Q: An arginine stands on one strand of our target, a bacterial retroviral-like aspartic protease. The binder is a nanobody, numbered sequentially along its chain.

Target: MGILVKQVVLRGDKGQVELDGMFDTGATYSVIRKDIAEQIATVIPLDEPITLRTAERGRQLTVTHRVVLTIWLNGYRLSDEFLVLEELSRPVLIGAATMQKWRIRLDMANEEVIVDPTATELWLL

Starting nanobody: QVQLQESGGGLVQAGGSLRLSCAASGSISSKALITWYRQAPGKQREWVATMISEDDINYASSVEGRFTLSRDNAKNTVYLQMNSLKPEDTAVYYCNLLQNGQFYWGQGTQVTVSS

Predicted structure:
């Protein structure tokens, strides 16, 4: 389990922003705070709410919306959906599902976020 | 629709301070995302800081603790206070505003830090 903070550019259909992205292997899904999401992307209702468990025991959050974002990280163009939260202590959190999709690894010893270059080779077969 | 103009740059000795201003021709939304970038000759543009709200400001690690971003809504102006300046802070500084689905850029102000 690890957490690293690295600068990313987040780009949606309405704009983009550069800020620190928190990469957290303990989080299942990527999440973004509502104030940012609304400025850079069209906010999309989920067909059904998603309940997230938090580290605070007994506490749950219900998520009803998402955005789709491009993530620029270390010169690589990645993408995923981000669940929209109204309250979040960090502006954005990149979770395990996004990291698995793009084969992103956290090198804790060197404090680096590593993108597998072959994960960005896209094929239609 | 909104025009941005940076000012306050200039020549300063290492260890000195400058305050940059970014004046908007119209109102700056309370929900606007405000970003400063800088670009040194021959280098890629570098992110400096983003104000998400007056209480939530993200700084690049190279400037954190030395630079402070603030805004004055009555004057439609954003400020970047730069303290403990170093020669590597030499660059053209640009402010950027994202509001109502539109980007606005200033023309930049030169900051030169001599050793």
């Amino acid at each position: 389990m690890g957490i690293l903070v690295k600068q990313v550019v987040l780009r949606g259909d309405k704009g983009q922003v550069e800020l620190d992205g928190m990469f957290d292997t303990g989080a299942t899904y990527s999440v973004i705070r509502k104030d940012i999401a609304e400025q850079i992307a069209t906010v999309i209702p989920l067909d059904e709410p998603i309940t997230l468990r938090t580290a605070e025991r007994g506490r749950q959050l219900t998520v009803t919306h998402r955005v789709v974002l491009t993530i620029w990280l270390n010169g690589y163009r990645l993408s995923d959906e981000f669940l929209v939260l109204e309250e979040l202590s960090r502006p954005v959190l990149i979770g395990a599902a996004t990291m698995q999709k793009w084969r992103i690894r956290l090198d804790m010893a060197n404090e680096e976020v590593i993108v597998d270059p072959t994960a960005t080779e896209l094929w239609l077969l | 629709q909104v025009q941005l103009q940076e000012s306050g740059g200039g020549l300063v000795q290492a260890g000195g301070s400058l305050r940059l201003s970014c004046a908007a021709s119209g109102s700056i939304s309370s929900k606007a995302l405000i970003t400063w970038y800088r670009q040194a000759p021959g280098k890629q543009r570098e992110w400096v800081a983003t104000m998400i709200s007056e209480d939530d400001i993200n700084y690049a690690s190279s400037v954190e603790g030395r630079f402070t971003l603030s805004r004055d809504n009555a004057k439609n102006t954003v400020y970047l206070q730069m303290n403990s300046l170093k020669p590597e802070d030499t660059a053209v500084y640009y402010c950027n505003l994202l509001q109502n689905g539109q980007f606005y850029w200033g023309q930049g102000t030169q900051v030169t830090v001599s050793s």

How does the pair fit together?

A: That is uncertain, because the starting design has no reliable placement on the target. All structures and binding outcomes here come from computation, not measurement. Each candidate is compared with the parent, the best design so far, and edits always refer to the nanobody.

Q: What does D56G+Y59L do to binding?

A: Predicted binding weakens. The edits strip a negative charge and an aromatic ring from CDR2, but neither design docks convincingly, so no lost contact can be blamed. The starting design stays the parent.

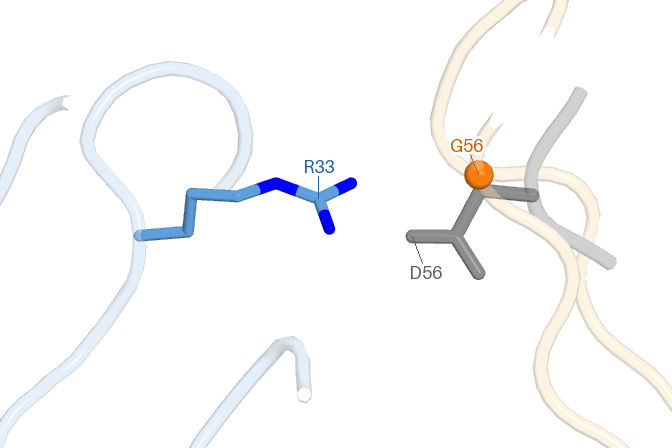
D56G near target R33, with the old side chain gray, the new one orange and target residues blue. Only one of the repeated predictions is pictured each time, with dashes for its possible hydrogen bonds; the text goes by what most predictions agree on, which may be fewer bonds.

Q: Does L98W improve binding?

A: No, it is predicted to make it worse. Tryptophan adds considerable bulk to CDR3, and the placement remains too uncertain to say what the ring meets.

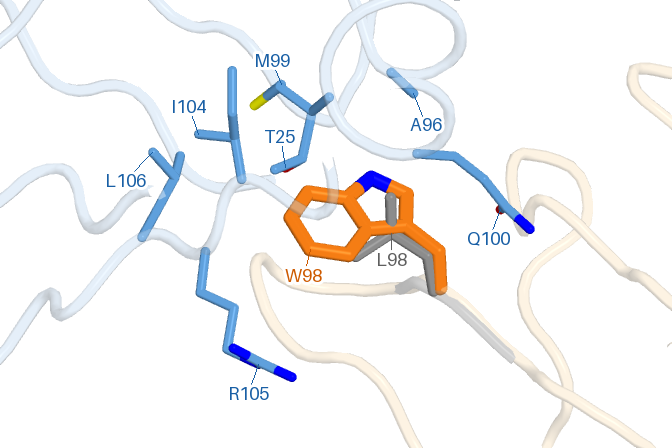
L98W near target M99, Q100 and I104, with the old binder laid onto the new pose.

Q: Would N58D likely compromise the hold on the target?

A: Yes, the prediction is a looser hold. This CDR2 side chain keeps its shape and gains a negative charge, with no dependable pose to show a partner for it.

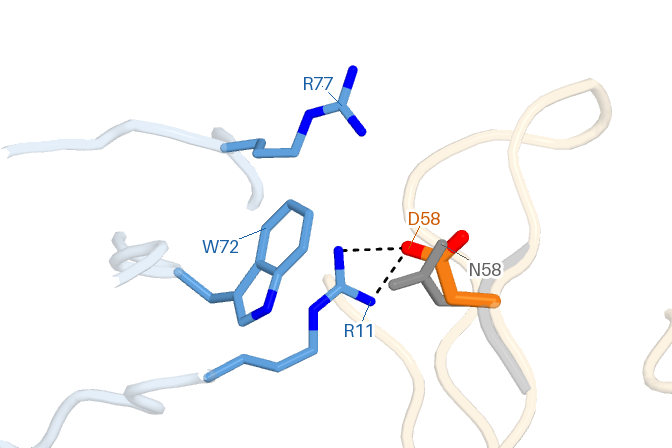
N58D near target R11, W72 and R77, with the old binder overlaid on the new pose.

Q: What consequence does N58L have?

A: Computed binding is weaker. Leucine makes the same position hydrophobic, yet the nanobody still finds no definite site.

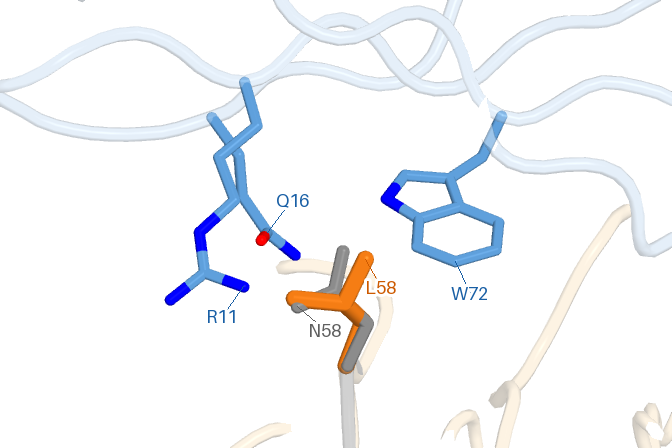
N58L near target R11, Q16 and W72, with the old binder overlaid on the new pose.

Q: Is I52R an improvement?

A: No, modelled binding gets worse. A branched hydrophobic residue in CDR2 becomes long and positively charged. With the docking unresolved, the cause is open.

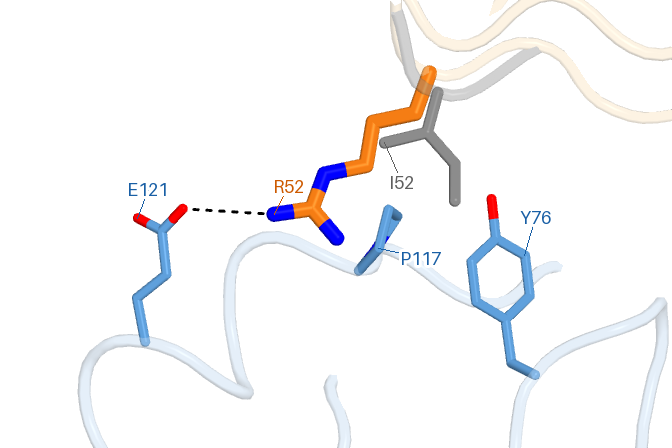
I52R near target Y76, P117 and E121, with the old binder laid onto the new pose.

Q: Is L33Q+T50D likely to loosen the hold?

A: Yes, that is the prediction. CDR1 trades a leucine for a polar amide while CDR2 gains an acid. Their effects can't be separated, and there is no trustworthy interface to inspect.

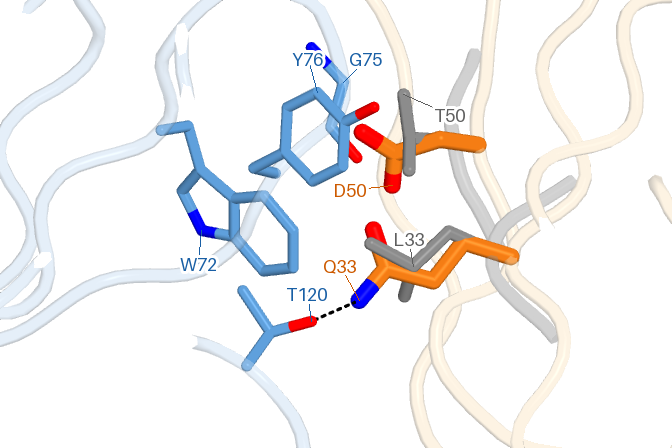
L33Q+T50D near target W72, Y76 and T120, with the old binder superposed on the new pose.

Q: How does K31Q+I52W affect binding?

A: It is expected to weaken. CDR1 loses a positive charge and CDR2 gains a large ring, without settling the nanobody anywhere.

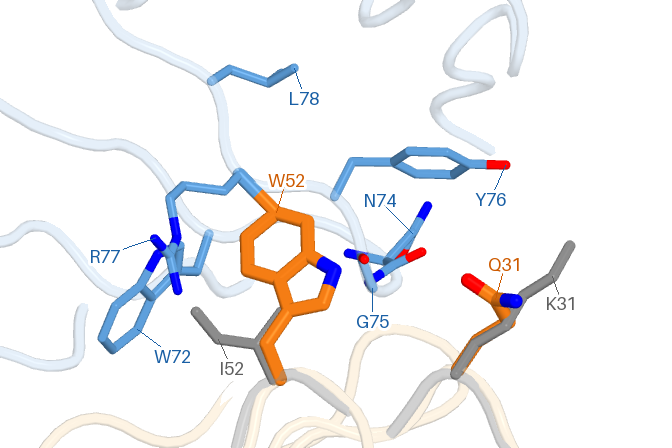
K31Q+I52W near target W72, Y76 and R77, with the old binder superposed on the new pose.

Q: Does T50H help?

A: No, predicted binding is worse. A small hydroxyl-bearing residue in CDR2 gives way to a bulkier imidazole, and the pose is again too doubtful to explain the result.

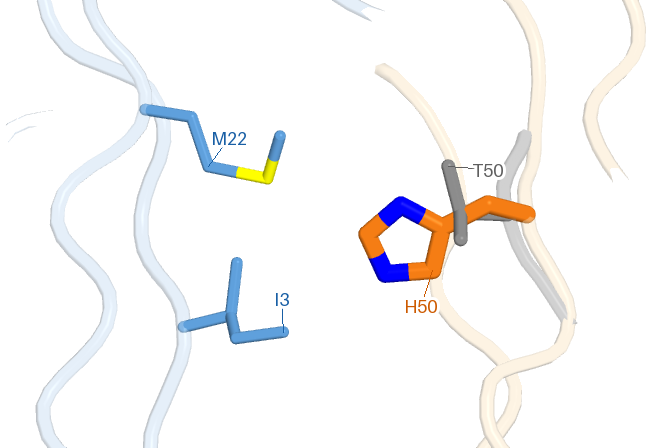
T50H near target I3 and M22, with the old binder laid onto the new pose.

Q: Would L98I put the hold at risk?

A: Yes, the modelled hold loosens, although the edit only moves a branch point in this CDR3 side chain. Like the preceding comparisons, this one involves two uncertain poses and says little about the position itself. The parent is still the starting design.

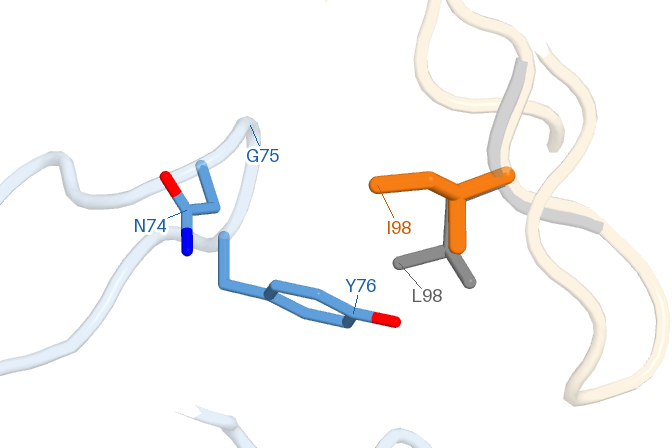
L98I near target N74, G75 and Y76, with the old binder overlaid on the new pose.

Q: What follows from S53N+N58Y?

A: Predicted binding becomes stronger, and the candidate becomes the parent. The nanobody now has a credible pose. In CDR2, Y58 rests against target D20 and P91, while N53 only grazes target R33 and D35.

Aromatic rings often stack well on proline, which could explain why tyrosine suits a position where aspartate and leucine do not help. The two edits arrive together, though, so neither can take the credit alone.

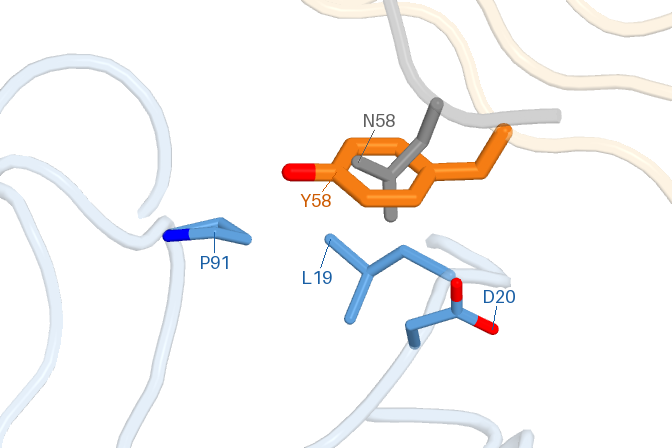
N58Y beside target L19, D20 and P91.

Q: Does L33S improve on that parent?

A: No, it is predicted to bind far worse. The nanobody's L33, in CDR1, lies against target V17 on a strand and Q39 on a helix. With serine, the defined pose disappears, plausibly because so small and polar a residue cannot cover that surface.

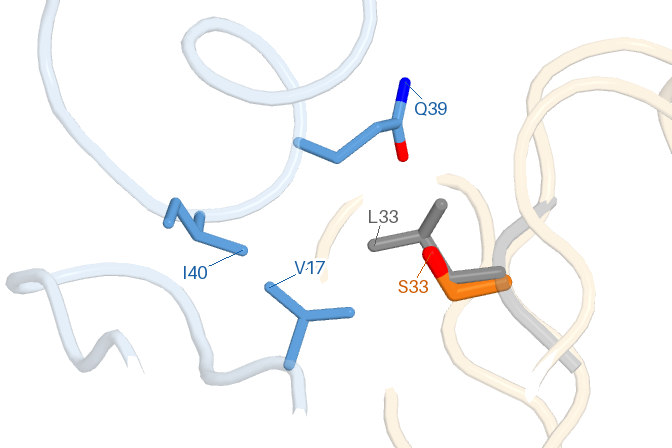
L33S near target V17, Q39 and I40, with the variant laid onto the parent's pose.

Q: Would D56F likely compromise the hold?

A: Yes, severely, in the prediction. The parent's D56 forms a salt bridge from CDR2 to the arginine, target R33. Phenylalanine offers no charge to pair with it, and the candidate has no reliable placement.

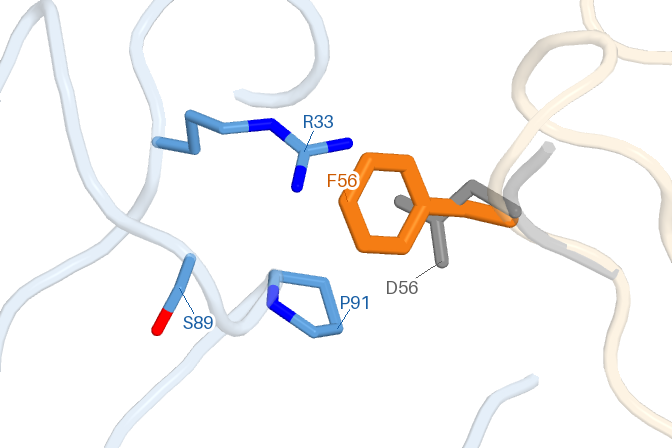
D56F near target R33, S89 and P91, with the variant laid onto the parent's pose.

Q: What does D56Q do to binding?

A: Computed binding becomes much weaker, and the docking turns uncertain. Glutamine can form hydrogen bonds but is neutral, which suggests that polarity alone cannot replace the salt bridge to target R33.

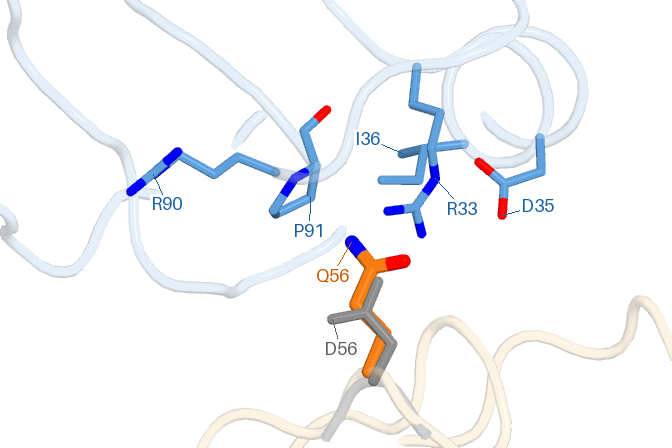
D56Q near target R33, D35 and I36, with the variant overlaid on the parent's pose.

Q: Does D56E improve binding?

A: Yes, predicted binding improves, and this candidate is the new parent. E56 keeps the salt bridge to target R33, although it also comes near the like-charged target D35. The extra methylene may let the carboxylate meet the arginine more comfortably. Glutamine has about the same length, so the charge appears essential.

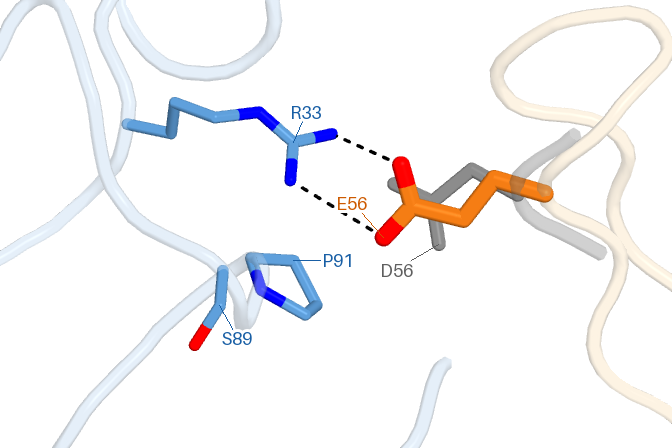
D56E beside target R33, S89 and P91.

Q: Would L33H undermine the hold?

A: Yes, a much weaker hold is expected. Leucine's contact with target V17 and Q39 gives way to an unresolved pose. Histidine has more bulk than serine, but its flat, polar ring is probably a poor substitute for an aliphatic branch.

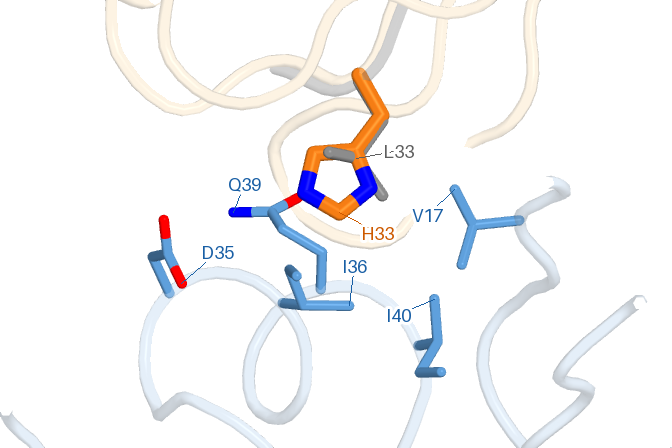
L33H near target V17, I36 and Q39, with the variant superposed on the parent's pose.

Q: What is the consequence of L33W?

A: Modelled binding falls sharply, and no clear pose survives. Tryptophan is largely hydrophobic but may be too big for the space by target V17 and Q39. Together, the substitutions here suggest that both size and nonpolar character matter.

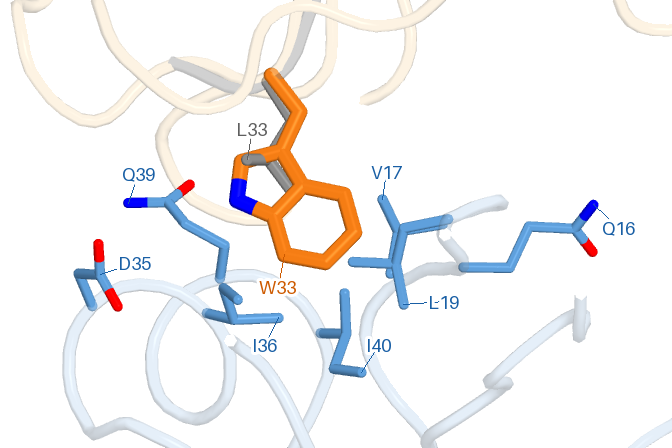
L33W near target V17, L19 and Q39, with the variant superposed on the parent's pose.

Q: Is F103T better for binding?

A: Yes, far better by prediction, and it becomes the parent. F103 in CDR3 leans on target G15, whereas T103 makes no consistent contact with the target. The contacts don't explain the gain. Perhaps removing the ring lets CDR3 or the whole nanobody sit more easily, but that is conjecture.

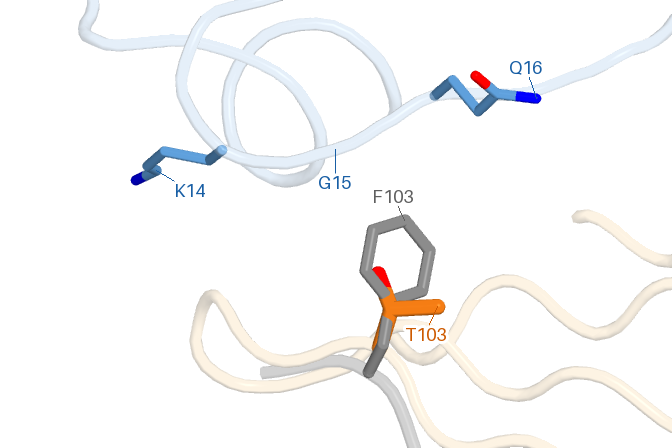
F103T near target K14, G15 and Q16.

Q: Would Y59N likely weaken the hold?

A: Unlikely; the predicted hold stays about the same. Y59 in CDR2 has no lasting contact with the target, while N59 makes a backbone hydrogen bond to target Q7. Elsewhere, the nanobody's N53 gains a hydrogen bond to target D35, and its I52 loses contact with target P91. These shifts may offset one another. The parent keeps Y59.

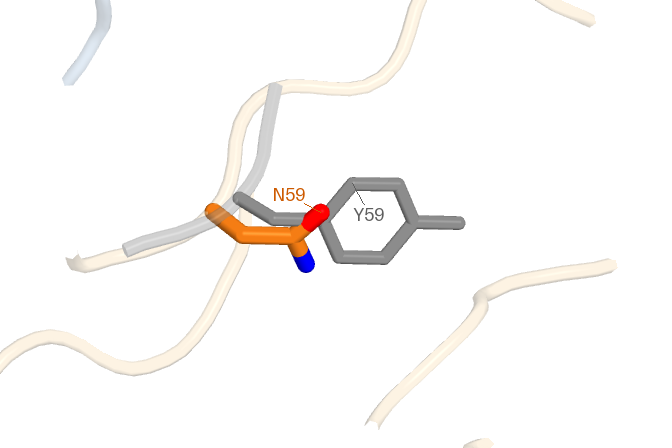
Y59N, with no target residue close enough to be drawn.

Q: How does E56N+Y58D change binding?

A: Predicted binding becomes far weaker, and the pose is lost. The edits remove both the acid paired with target R33 and the ring lying on target L19, D20 and P91. The new aspartate might also repel target D20. Either edit could be responsible, so the parent stands.

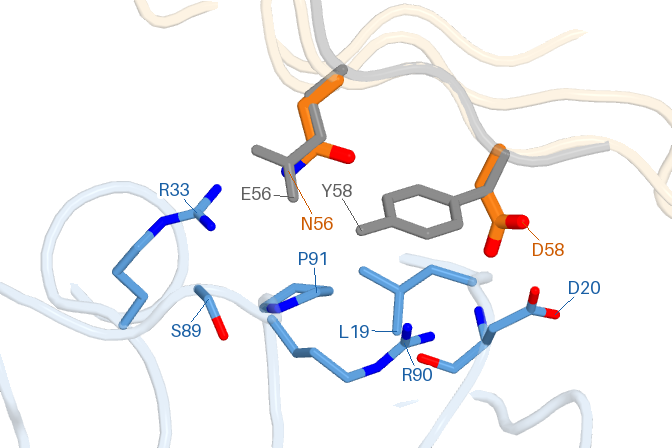
E56N+Y58D near target D20, R33 and P91, with the variant laid onto the parent's pose.

Q: Which design is best overall?

A: The one carrying S53N+D56E+N58Y+F103T. It is predicted to bind far better than the starting design, with a well-defined interface.

Final nanobody: QVQLQESGGGLVQAGGSLRLSCAASGSISSKALITWYRQAPGKQREWVATMINEDEIYYASSVEGRFTLSRDNAKNTVYLQMNSLKPEDTAVYYCNLLQNGQTYWGQGTQVTVSS

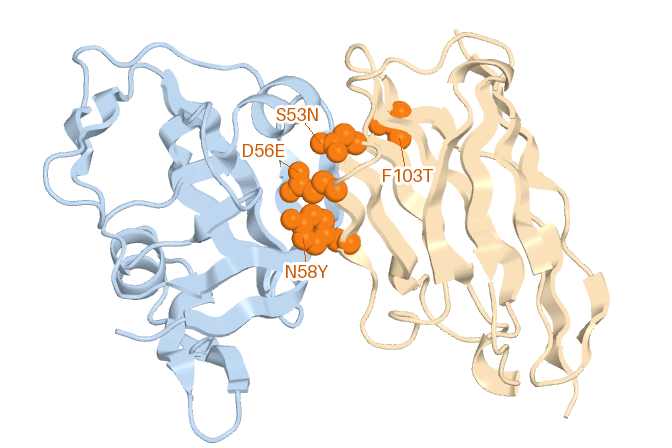
The whole final complex, with the target pale blue, the binder pale orange and side chains that differ from the start as orange spheres.

Q: What does this target want from a binder?

A: The predictions favor an acid at nanobody position 56 to pair with target R33, with glutamate ahead of aspartate. They favor leucine at 33 against target V17 and Q39, and tyrosine at 58 over target L19, D20 and P91, though that tyrosine only ever enters alongside N53. At 103, the smaller threonine is preferred to phenylalanine.

Unedited residues complete the modelled interface. Hydrophobic I52 touches target L19, I36 and P91, and L98 touches target G15 and Q39. Framework W47 covers target Q7, E18 and L19. Two hydroxyl-bearing residues hydrogen bond to target E18: framework Y37, which also packs against it, and T50, which reaches its backbone. None of these is varied once the pose is defined, so their best side chains remain uncertain.

The predictions argue against neutral residues at 56, against small, polar or oversized replacements at 33, and against giving up the acid at 56 and the ring at 58 together.